User: The target is a carrier domain-containing protein from Streptomyces: MTETSKSTAVDLERLRATIAEVLELDLDELTDDARFVEDLGVDSLIGLELQITLEVRYGVSLTEDDLRRATSLRTAHALLTAMLAERSYPAAKRTP

The starting minibinder, 63 residues long, is: SPENEARAESLLQQVLATIRRVRYYMRTGAASGAEIARLLDRIHSLHLEHAAVIAEMQREAAQ

The two are predicted to dock like this:
Amino acid sequence: MTETSKSTAVDLERLRATIAEVLELDLDELTDDARFVEDLGVDSLIGLELQITLEVRYGVSLTEDDLRRATSLRTAHALLTAMLAERSYPAAKRTP
Amino acid sequence: SPENEARAESLLQQVLATIRRVRYYMRTGAASGAEIARLLDRIHSLHLEHAAVIAEMQREAAQ
Repeated sequence: MTETSKSTAVDLERLRATIAEVLELDLDELTDDARFVEDLGVDSLIGLELQITLEVRYGVSLTEDDLRRATSLRTAHALLTAMLAERSYPAAKRTP
Repeated sequence: SPENEARAESLLQQVLATIRRVRYYMRTGAASGAEIARLLDRIHSLHLEHAAVIAEMQREAAQ
């Protein structure tokens, strides 16, 4: 029961709800490791909607490489968590 | 049907244009958060409508 990491970056269940809303899925269908494309049938247009929704909601900018790595809820959560942790840093290290 | 084809194309273009507008506003700060949230809702609604038209066209072609 211990909430060992009250990580302030990204709440997993809020992220699950956000993505499930875009994909029109029940929360039960969006498991942590279900793959957006292979298991859940996300096409490129749905992917673009998901991308912009996450960019707006979390104040981040996602590249094509980021999207390819964010293939499931678990990896999307990890990506966003890492990106938000970087915001306390000057962006110079991440800006090309 | 020709009507459904035209509607699907129109919806697709509206989705893409609305996405571009959101990206512009994010980059420039030209719109409030509430305005951007409304655009996100519009993108979602347009997308669902587009998907429904595509699904109907697929059923038409299967008959």

Where do they meet?

Advisor: Two binder helices lie against a mostly helical site. There the target offers nonpolar Val22, Leu45, Ile46, Leu48, Ile52 and Val56, among charged residues including Glu24, Glu49, Glu55 and Arg57. All structures and binding outcomes here are computed predictions, not measurements. Each mutant is compared with the incumbent, the best design so far.

User: What does Arg42Gln do in the binder's second helix?

Advisor: Predicted binding is about the same, so the starting design remains the incumbent. Arg42 has no consistent target contact, which may explain the indifference, although the mutant's placement is uncertain.

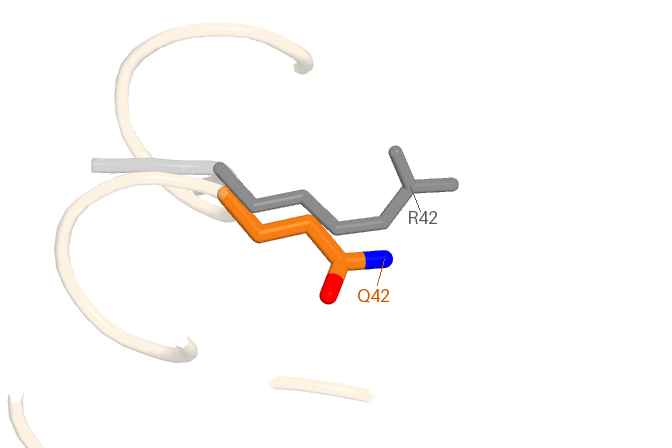
Arg42Gln is shown with the old side chain gray and the new one orange; target residues, blue in close-ups, are too distant to appear. Each close-up shows one of several predicted models, with close polar atoms joined by dashes; the discussion ignores those that don't recur across predictions.

User: And Leu40Tyr, in the same helix?

Advisor: Predicted binding is weaker. Leu40 nestles against the target's Ile52, Thr53 and Val56. A bulky tyrosine may crowd that spot, but the mutant has no reliable model to confirm it.

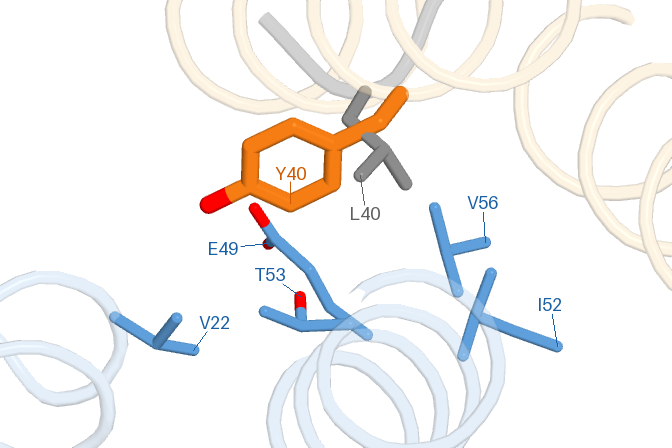
Leu40Tyr is shown with target Ile52, Thr53 and Val56.

User: What about Met26His, in the first helix?

Advisor: The calculation disfavors it. Met26 rests on the target's Glu55 and Val56. The mutant cannot be placed with confidence; perhaps a polar ring follows that surface less well than flexible methionine.

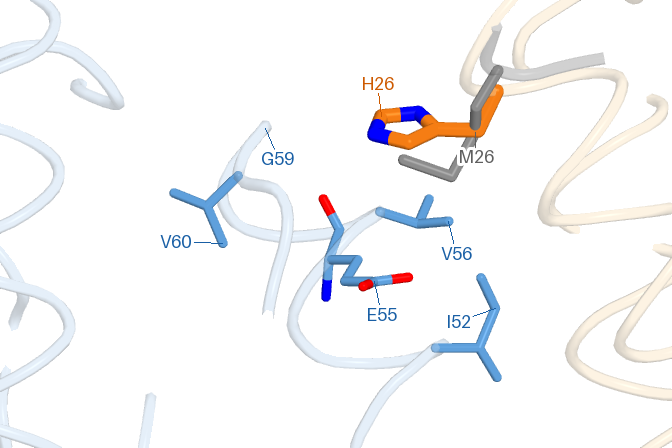
Met26His is shown with target Ile52, Glu55 and Val56.

User: How does Ala37Glu, in the second helix, fare?

Advisor: Predicted affinity is much higher, and this mutant becomes the incumbent. Ala37 makes no lasting contact, whereas the longer, negatively charged glutamate forms a salt bridge with the target's Arg57. That pairing apparently outweighs the loss of packing between binder His47 and target Glu49.

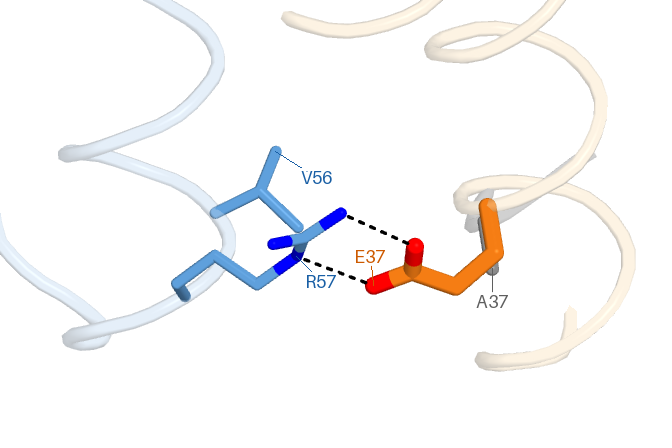
Ala37Glu is shown with target Val56 and Arg57.

User: With Glu37 in place, what does Leu40Tyr do?

Advisor: It is predicted to destabilize the complex severely. No dependable arrangement emerges to replace leucine's fit against target Ile52, Thr53 and Val56. Tyrosine loses in both backgrounds, suggesting a local problem of size or shape.

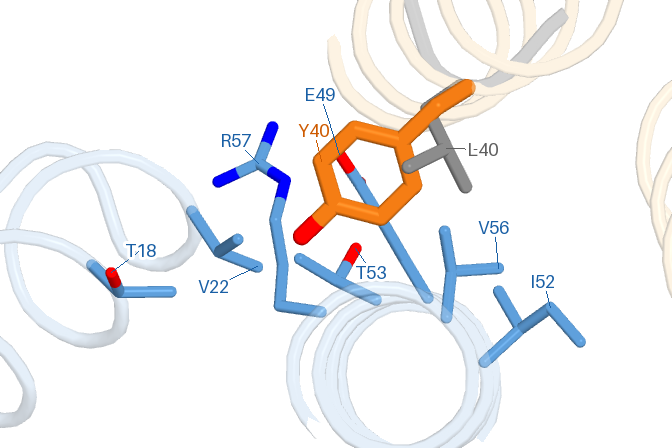
Leu40Tyr is overlaid on the incumbent's pose, with target Ile52, Thr53 and Val56.

User: What about Ile19Tyr and His44Gln together, one in each helix?

Advisor: Predicted binding is far weaker. Ile19 touches the target's Leu48 and Ile52, while His44 lies against target Val22 and hydrogen-bonds to Glu24 and Glu49. The mutant's position is unresolved, and either replacement, or both, could be responsible.

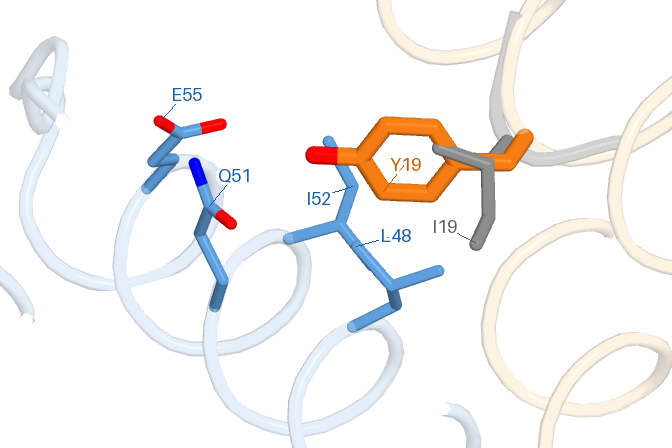
Ile19Tyr is overlaid on the incumbent's pose, with target Leu48, Gln51, Ile52 and Glu55.

User: And Leu48Arg, in the binder's second helix?

Advisor: Predicted affinity is essentially unchanged, so leucine stays. Its packing against the target's Glu24 gives way to a salt bridge from arginine. Pairing charges means stripping away some of their water, which may cancel the gain here.

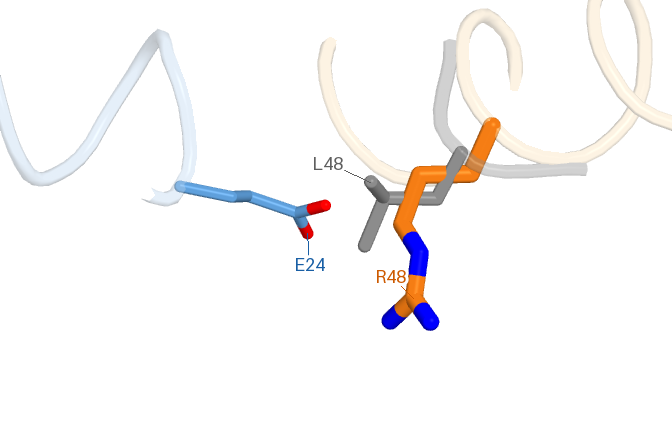
Leu48Arg is shown with target Glu24.

User: What happens with Ile43Arg, also in the second helix?

Advisor: The calculation strongly disfavors it. Ile43 sits against the target's Glu49, so a positive charge might seem suitable, yet no trustworthy complex results. Arginine may simply be too long for the space.

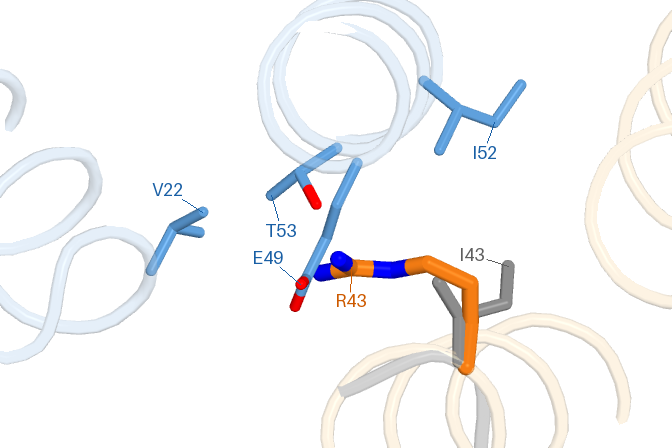
Ile43Arg is overlaid on the incumbent's pose, with target Glu49, Ile52 and Thr53.

User: And His44Phe, next door?

Advisor: It is predicted to diminish binding sharply. Phenylalanine keeps a ring but cannot make histidine's hydrogen bonds to target Glu24 and Glu49. That is a plausible cause, though the mutant's own contacts are uncertain.

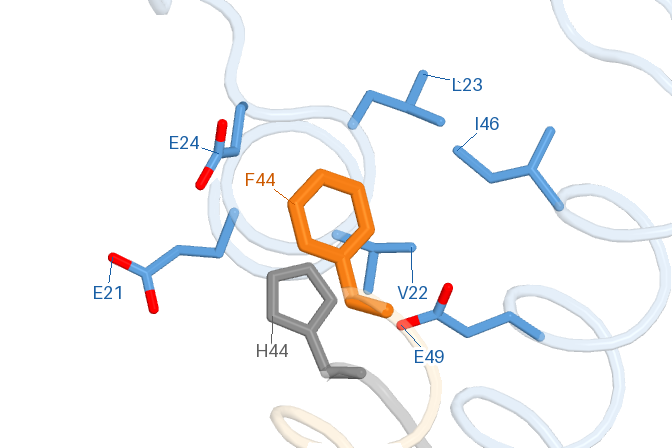
His44Phe is shown with target Val22, Glu24 and Glu49.

User: How about Ile43His?

Advisor: Predicted affinity is far lower. Isoleucine's contact with target Glu49 has no clear counterpart, since the mutant cannot be reliably positioned. Taken with arginine, this suggests the position suits a compact, nonpolar side chain.

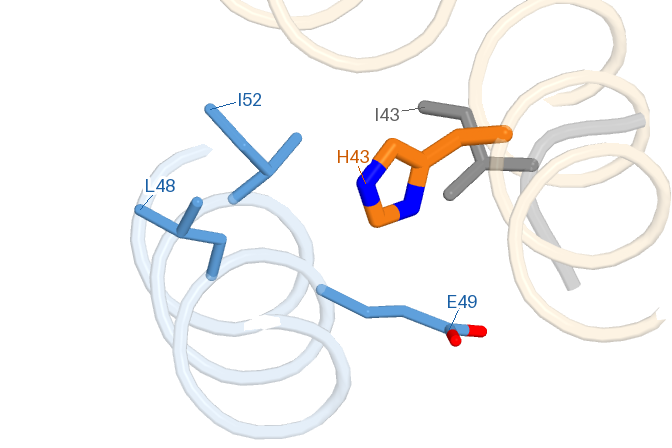
Ile43His is shown with target Leu48, Glu49 and Ile52.

User: What does Arg23Leu do in the first helix?

Advisor: It is predicted to destabilize the complex. Leucine still touches the target's Ile52 but cannot keep arginine's salt bridge to Glu55, and binder Ile19 also loses contact with Ile52. Both losses may contribute.

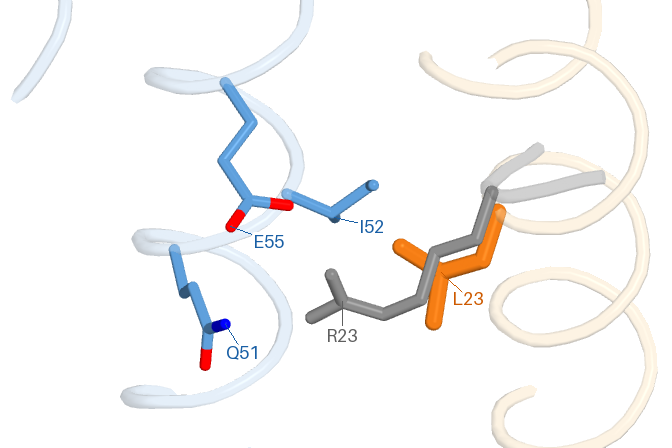
Arg23Leu is shown with target Gln51, Ile52 and Glu55.

User: What about Arg20Asp, in the first helix, together with Ile43Val?

Advisor: Predicted binding is stronger, and both replacements enter the incumbent. Position 20 has no regular target contact before or after, and the smaller valine meets target Glu49 as isoleucine does. The contacts do not explain the gain, and neither replacement can be credited alone.

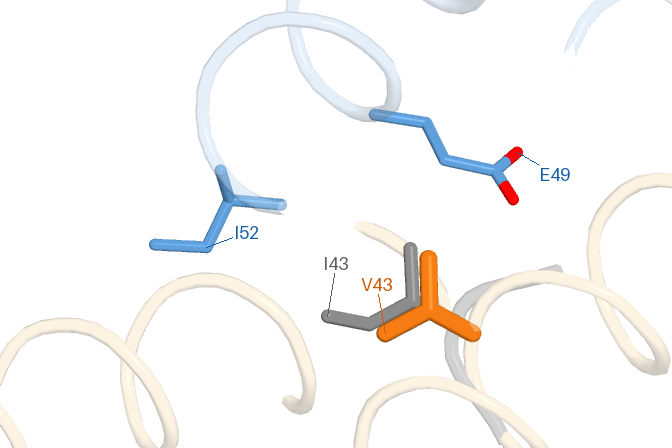
Ile43Val is shown with target Glu49 and Ile52.

User: How does Glu37Leu fare?

Advisor: Predicted binding is much weaker. Uncharged leucine cannot form glutamate's salt bridge with target Arg57, and the mutant has no well-defined placement. With alanine also inferior, charge probably matters more here than bulk.

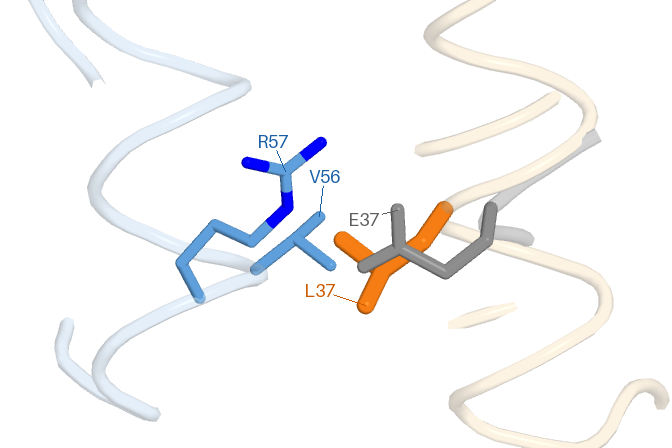
Glu37Leu is overlaid on the incumbent's pose, with target Val56 and Arg57.

User: And Arg23Lys combined with Leu48His on the binder?

Advisor: The pair is disfavored by the calculation. Lys23 retains contact with target Ile52 but, despite its charge, loses the Glu55 salt bridge. His48 touches target Glu24 as leucine does and adds a hydrogen bond, while binder His44 loses its own to that residue. The histidines may compete, but the effects of the two replacements cannot be separated.

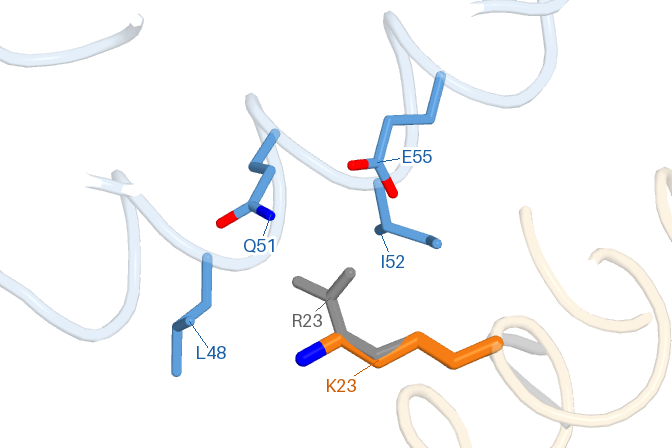
Arg23Lys is shown with target Ile52 and Glu55.

User: What about Val43Leu with His44Phe?

Advisor: Predicted affinity is much lower. Val43 and His44 both meet target Glu49, with histidine also bonding to Glu24, but the mutant's contacts cannot be trusted. His44Phe alone is already strongly disfavored, so this says little about leucine at 43.

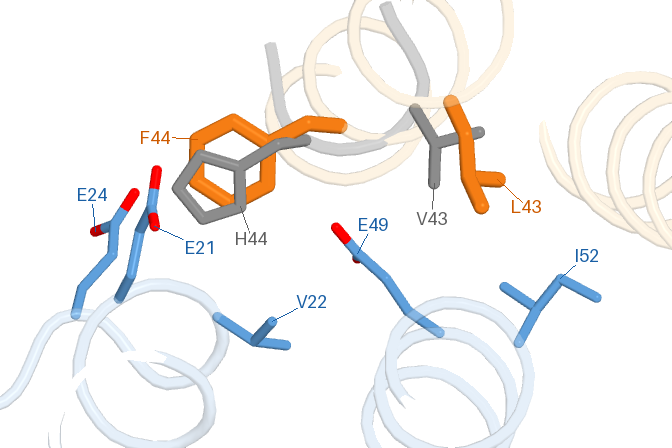
His44Phe and Val43Leu are shown with target Val22, Glu24, Glu49 and Ile52.

User: What does His47Arg do in the second helix?

Advisor: It is predicted to boost binding greatly, making this mutant the incumbent. His47 lies against the target's Leu45 and Ile46 and hydrogen-bonds to Glu49. Arginine keeps those nonpolar contacts, rests against Glu49 in a salt bridge, and hydrogen-bonds to the backbone of target Val22. Its long stem and charged tip seem to suit this mixed surface.

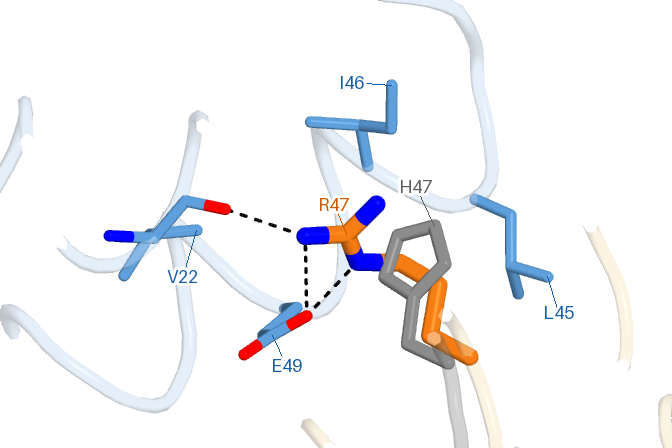
His47Arg is shown with target Val22, Leu45, Ile46 and Glu49.

User: And Val15Ala, in the first helix?

Advisor: Predicted binding is weaker, so valine stays. Val15 presses against the target's Leu45, which alanine only grazes, probably leaving more of that nonpolar surface exposed.

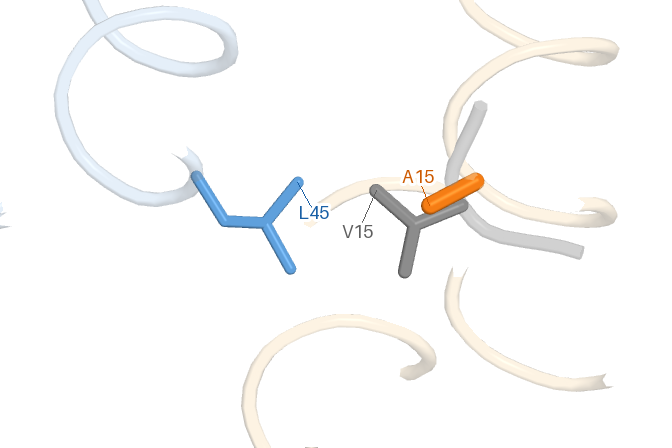
Val15Ala is shown with target Leu45.

User: Which design ranks highest overall?

Advisor: The one carrying Arg20Asp, Ala37Glu, Ile43Val and His47Arg. Its predicted binding is far stronger than the starting design's, and its interface is modelled with confidence.

Its sequence is: SPENEARAESLLQQVLATIDRVRYYMRTGAASGAEIERLLDRVHSLRLEHAAVIAEMQREAAQ

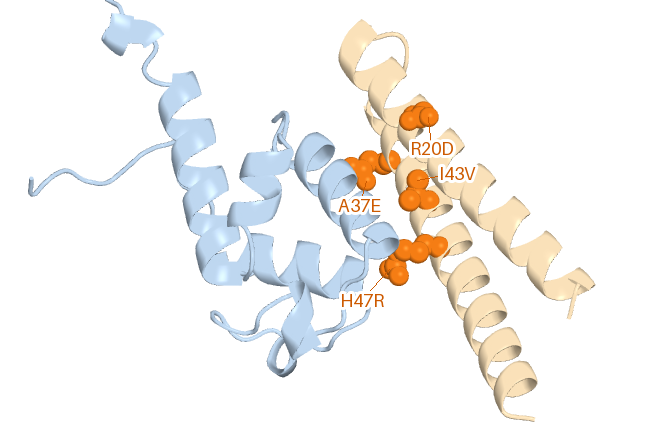
The final complex is shown with the target pale blue, the binder pale orange, and side chains that differ from the start as orange spheres.

User: What does this target want from a binder?

Advisor: The predictions favor nonpolar packing supported by well-placed charges. Binder Leu12, Val15 and His50 cover target Leu45, while binder Ile19, Val22, Met26, Ile36 and Leu40 cover the strip formed by target Leu48, Ile52 and Val56.

The clearest gains come from glutamate at binder position 37, facing target Arg57, and arginine at 47, reaching target Glu49 and the Val22 backbone. The predictions also favor arginine at 23 for target Glu55, histidine at 44 for target Glu24 and Glu49, and compact valine or isoleucine at 43.

On the binder, they disfavor tyrosine at 40, histidine at 26, arginine or histidine at 43, phenylalanine at 44, leucine at 23 or 37, and alanine at 15. An extra salt bridge is not automatically rewarded: arginine at 48 forms one and leaves predicted binding about the same.